A phenylalanine on a loop, beside a run of β-strands, marks the binding site on the target, an archaeal ferrous iron transporter FeoA-like domain-containing protein. An 89-residue minibinder meets this surface with two helices. All structures described here, and all gains, losses and ties in binding, are computed rather than measured.

Target sequence: MRAMEKKLSEMNFDEEGTVKQIEEEFRKQIAGMGIRVGKKVRMATKQPIKGPVVVEVDKAVTSLGLGVAEKIVVEVG

Starting binder sequence: SDQEIANAEGALQAAHDNMALAIASGNFRKARELKIRFAYVLRIVRRQVREGDFTPRQRRRLKRIYDRYKRRHDALAAELRRKARAANQ

On the binder's first helix, N7 hydrogen-bonds to the backbone of target G32, A11 sits against target V54, V61 and T62, and N18 hydrogen-bonds to target Q47. On the second, binder E33, L34 and R37 gather around the phenylalanine, target F13. Swaps always refer to the binder. Each variant is built from and compared with the reference, the best design so far, which is initially the starting sequence.

Binding is evaluated for E4→L + A15→L, which is predicted to hurt it severely. Both positions lie on the first helix, where E4 has no stable partner and A15 only grazes target T45 and V54. The variant cannot be placed reliably on the target. Leucine may be too large at position 15, although the paired swaps leave the cause open.

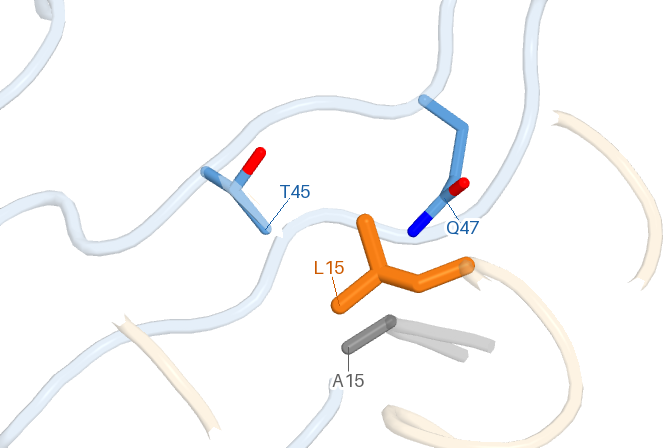
Binder swap A15→L, with the old side chain in gray, the new one in orange, and target T45 and Q47 in blue. Each close-up shows one of several predicted models, with close polar atoms joined by dashes; a bond that most other predictions lack is treated as absent in the text.

Should A15→Y + L21→Y be made, recognition of the target is expected to deteriorate sharply. Aromatic rings replace binder A15 and L21, the latter lightly touching target Q47, and no dependable binding geometry emerges. Crowding against the target's strands is again plausible.

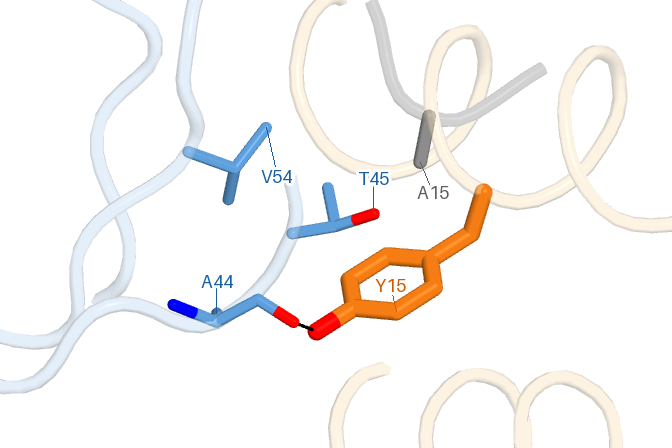
Binder swap A15→Y, shown with target A44, T45 and V54.

Per the model, binding after A15→I + Y40→I moves far below the reference. Binder Y40, on the second helix, rests on target A44 and hydrogen-bonds to target E56. Isoleucine cannot make that bond, and at position 15 it adds branched bulk. Either could matter, but the new complex is too uncertain to tell.

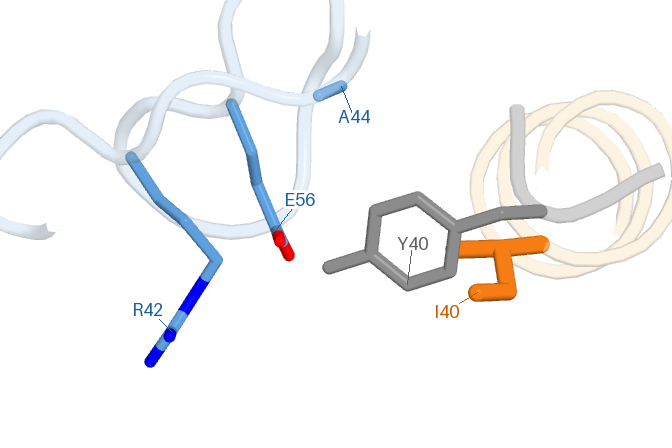
Binder swap Y40→I, shown with target R42, A44 and E56.

When N7→H + R37→I is introduced, the predicted complex is much weaker and has no well-defined arrangement. In the reference, binder N7 bonds to the target G32 backbone, while binder R37 lies along target F13 and T45 and forms a salt bridge with target D14. Histidine changes the hydrogen-bonding geometry and isoleucine removes the charge, so both helices may lose an anchor.

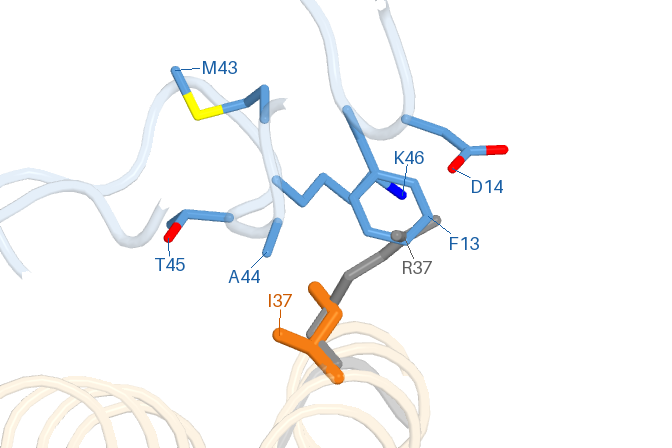
Binder swap R37→I among target residues including F13, D14 and T45.

Relative to the reference, A14→V + E33→I is predicted to bind about the same, and it is not kept. Binder A14 contacts target P52, and valine extends this to target V54 and S63, while binder V41 also gains contact with V54. However, binder I33 lacks the glutamate's contact with target F13, and binder R37 loses its salt bridge to target D14. The gains and losses may cancel.

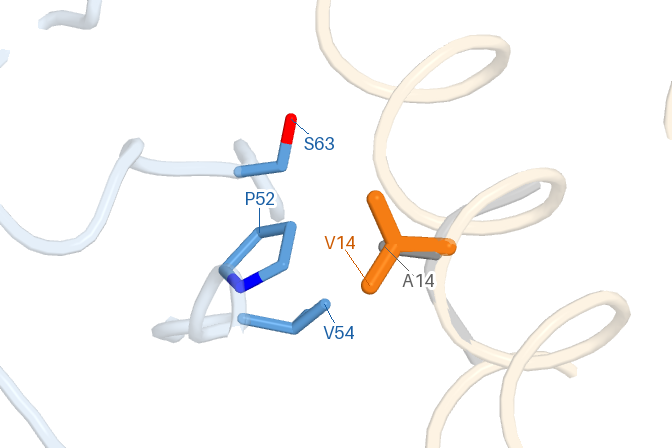
Binder swap A14→V, shown with target P52, V54 and S63.

Evaluation of E4→N + N7→I indicates a large loss in computed binding, with no trustworthy placement of the binder. Binder E4 has no lasting contact to give up, whereas N7 engages target G32 and T62. Suspicion therefore falls on isoleucine, whose side chain cannot hydrogen-bond to the target backbone.

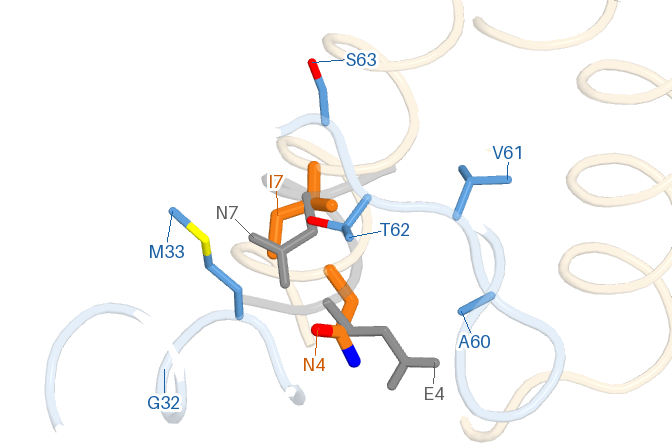
Binder swaps E4→N + N7→I, with target G32, M33 and A60 through S63.

Should L34→F + Y40→R be made, recognition is predicted to improve, and this variant becomes the reference. Binder L34 lies against target F13, whereas the new phenylalanine skims target T45, K46 and Q47. Binder R40 trades the tyrosine's contacts with target A44 and E56 for a salt bridge to target D14. Binder R37 loses its own bridge to that aspartate, and binder E33 leaves target F13. The new charge pairing or the larger ring could account for the gain.

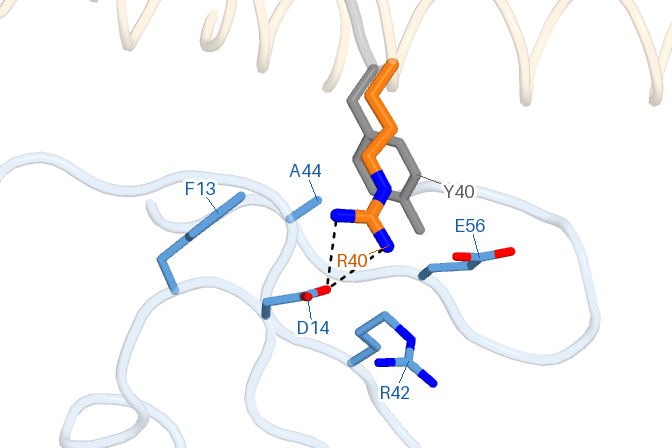
Binder swap Y40→R among target residues including D14, A44 and E56.

Modelled binding after F34→T + R40→Y moves downward. Binder Y40 recovers its contacts with target A44 and E56 at the expense of the bridge to target D14, while binder T34 finds no consistent partner. Because position 40 simply reverts, the loss may reflect undoing that swap, shortening the side chain at 34, or both.

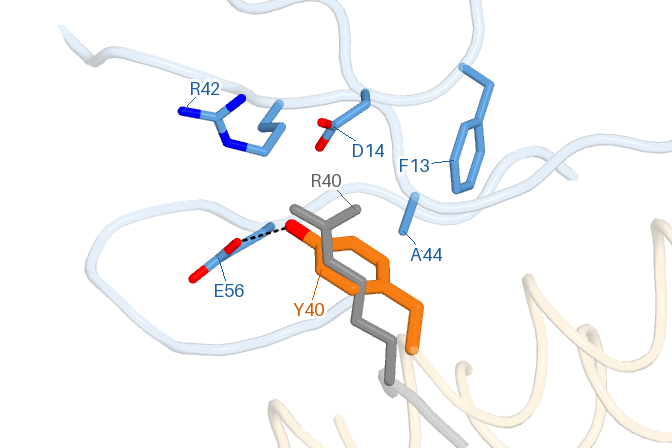
Binder swap R40→Y among target residues including D14, A44 and E56.

With N7→R + Q48→L, the complex is expected to be far weaker, and its geometry is unresolved. Binder Q48, on the second helix, contacts target A60 in the reference. Arginine can donate hydrogen bonds, but it is probably too long to reproduce the fit of binder N7 between target G32 and T62.

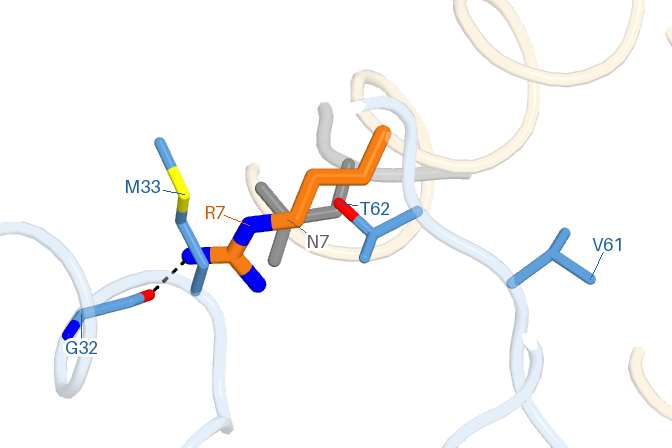
Binder swap N7→R, shown with target G32, M33, V61 and T62.

Compared with the reference, A8→L + R37→E is predicted to bind far worse. Binder L8 brushes target V61, as alanine does, and also target A60. Binder E37 stays against target F13 and T45 and bonds to the target K46 backbone. Elsewhere, binder L21, K30 and E33 pick up target I49, Q47 and K46, respectively, but binder N18 loses target Q47 and binder Q48 loses target A60. The pattern suggests a shifted binder, and a negative charge near target D14 may also be unfavorable.

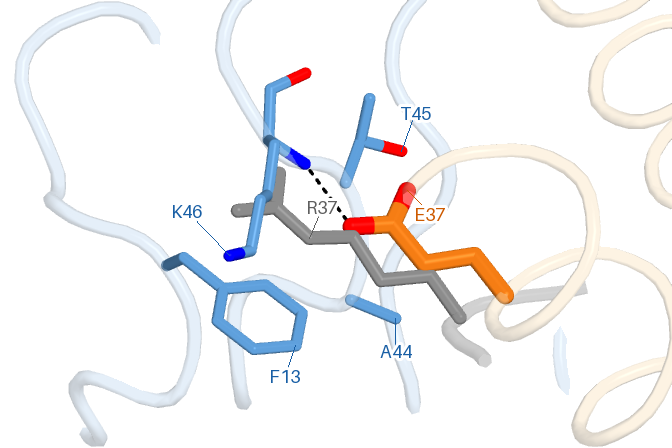
Binder swap R37→E, shown with target F13, A44, T45 and K46.

Binding is computed for N7→L + G10→Y, which damages it badly and leaves no credible docked structure. Leucine resembles binder N7 in size but lacks the amide that bonds to target G32. Binder G10 is in slight contact with target S63, where a tyrosine ring may not fit.

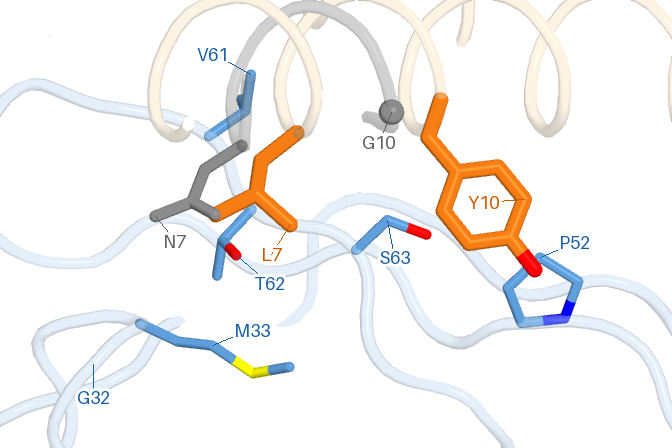
Binder swaps N7→L + G10→Y among target residues including G32, T62 and S63.

If E4→Q + Q48→R is made, predicted recognition deteriorates. Binder position 4 loses its faint contact with target A60, while R48 retains the glutamine's contact with that alanine. These small differences explain little, though both swaps make the binder more positive near target K59, which could be unfavorable.

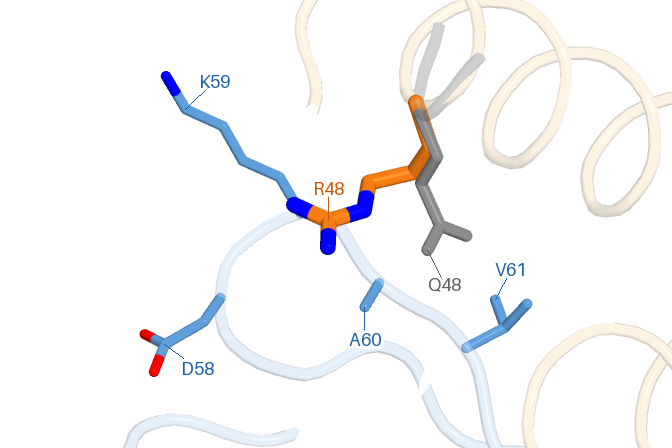
Binder swap Q48→R, shown with target D58, K59, A60 and V61.

According to the model, binding after Q3→V + L21→S falls below the reference. Before and after, binder position 3 only grazes target G32, and position 21 does the same at target Q47. The contacts do not explain the decline, although both new residues generally favor helices less than those they replace.

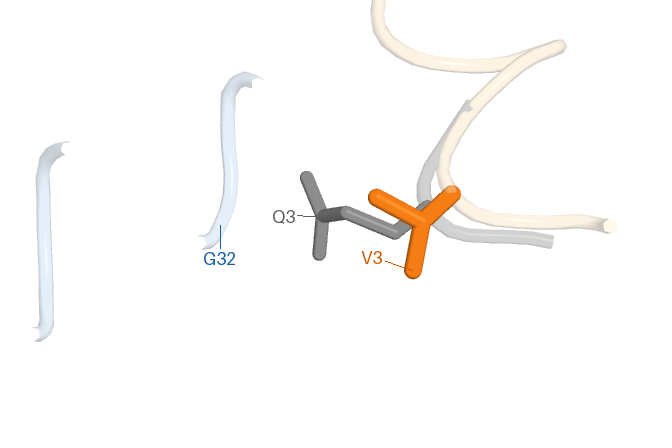
Binder swap Q3→V, shown with target G32.

When F34→Y + R40→L is introduced, the predicted complex is about as tight as before, so the reference stands. Binder Y34 settles against target K46 and hydrogen-bonds to its backbone, and binder L40 exchanges the bridge to target D14 for nonpolar contact with target A44. Binder R37 takes over that bridge and bonds to the A44 backbone, while binder E33 returns to target F13. A charge at position 40 thus appears replaceable.

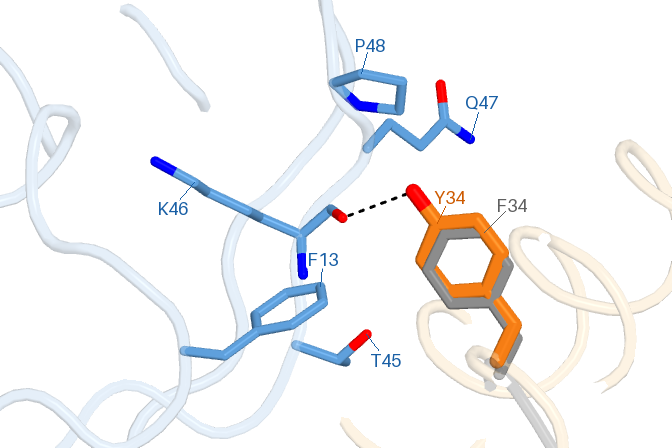
Binder swap F34→Y, shown with target F13 and T45 through P48.

Relative to the reference, R37→E + Q48→A is expected to bind much worse. The swaps reverse the charge lying against target F13 and T45 and shorten the side chain that reaches target A60. No reliable complex is obtained, but the result agrees with the earlier loss involving glutamate at binder position 37.

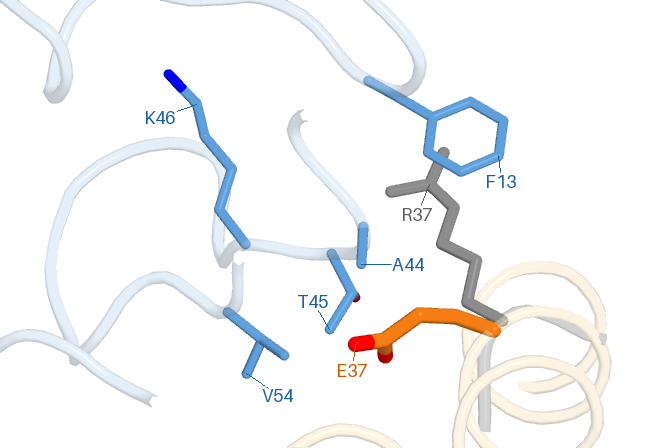
Binder swap R37→E, with the variant laid onto the reference's pose beside target F13, T45 and K46.

Assessment of A15→Y + L21→N shows a steep drop in predicted binding, and the binder's position becomes uncertain. The original residues make only glancing contacts, A15 with target T45 and V54 and L21 with target Q47. Tyrosine at 15 fares poorly whether position 21 is aromatic or small and polar, which points toward a lack of room at 15.

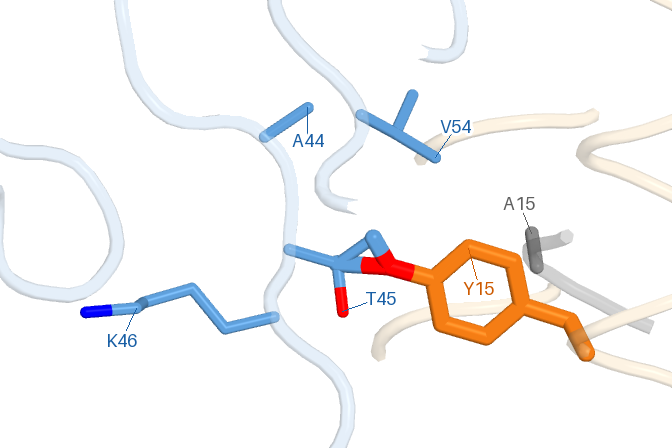
Binder swap A15→Y, shown with target A44, T45, K46 and V54.

Should R37→Q + Q48→M be made, recognition is predicted to continue essentially unaltered, and neither swap is carried forward. Binder Q37 keeps the contacts with target F13 and T45 and adds a hydrogen bond to T45, while binder M48 still meets target A60. Position 37 apparently can do without a positive charge when a long, neutral polar side chain covers the same surface.

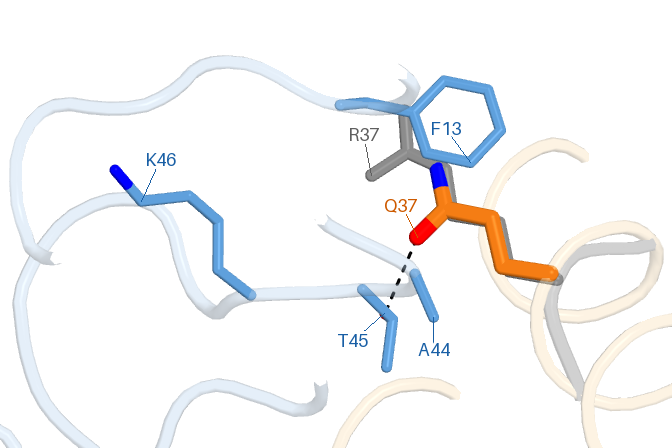
Binder swap R37→Q, shown with target F13, A44, T45 and K46.

Per the model, binding after A14→V + N18→G moves upward, making this the new reference. Where binder A14 only skims target P52, V54 and S63, valine fits against them and against target Q47, with which it also forms a backbone hydrogen bond. Binder G18 gives up the asparagine's bonds to target T45 and Q47, touching target Q47 and P48 only lightly, and binder F34 gains contact with P48. Since V14 brings no net gain alongside I33, glycine may help here by letting the helix sit closer, though neither swap is tested alone.

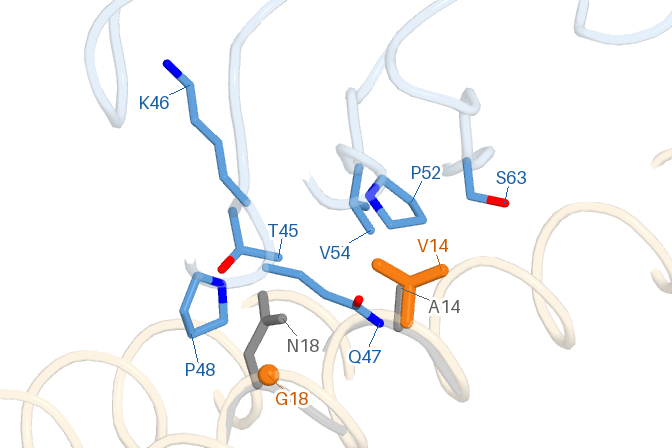
Binder swaps A14→V + N18→G among target residues including Q47, P48, P52 and V54.

When E33→M + R40→L is introduced, the modelled complex is tighter, and both swaps are kept. Binder E33 has no persistent contact, whereas methionine lays a flexible, nonpolar side chain against target F13. Binder L40 drops the bridge to target D14 and rests on target A44. Binder R37 gains a bond to the A44 backbone, though it also approaches the like-charged target R42. Better hydrophobic coverage plausibly outweighs the electrostatic costs.

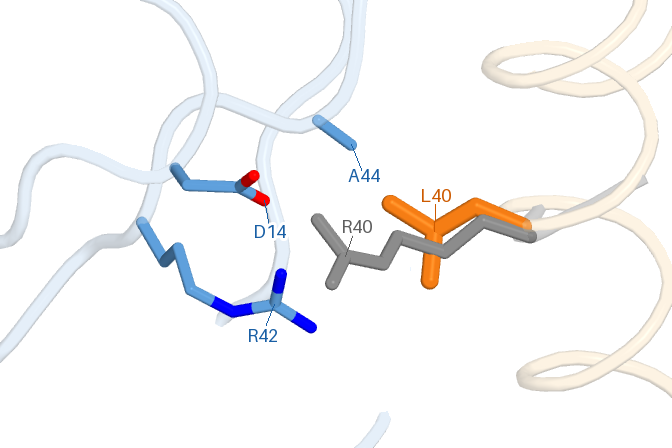
Binder swap R40→L, shown with target D14, R42 and A44.

This last variant is the best overall and is predicted to bind far better than the start, with a confidently modelled interface. It differs from the starting sequence by A14→V + N18→G + E33→M + L34→F + Y40→L.

Final binder sequence: SDQEIANAEGALQVAHDGMALAIASGNFRKARMFKIRFALVLRIVRRQVREGDFTPRQRRRLKRIYDRYKRRHDALAAELRRKARAANQ

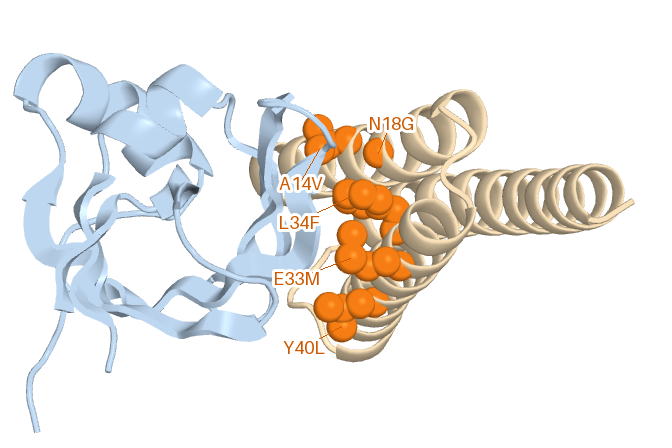
The final complex, with the target in pale blue, the binder in pale orange and side chains that differ from the start as orange spheres.

On the binder's first helix, the predictions favor compact residues: asparagine at 7 for the target G32 backbone, alanine at 11 against target V54, V61 and T62, and alanine at 15. They also favor valine at 14, against target P52 and V54, paired with glycine at 18 near target Q47.

On the second helix, they favor methionine at 33 and phenylalanine at 34 around target F13, with the ring also reaching target P48, and leucine at 40 on target A44. Binder position 37 suits a long hydrogen-bond donor, arginine or glutamine, across target F13 and T45. In the final model, binder V41 and I44 cover target V61, binder R47 pairs with target E56, and binder Q48 bonds to the V61 backbone.

Because all swaps come in pairs, individual preferences remain inferences. With that limit, the predictions argue most consistently against replacing binder N7, putting a bulky residue at 15, or placing glutamate at 37.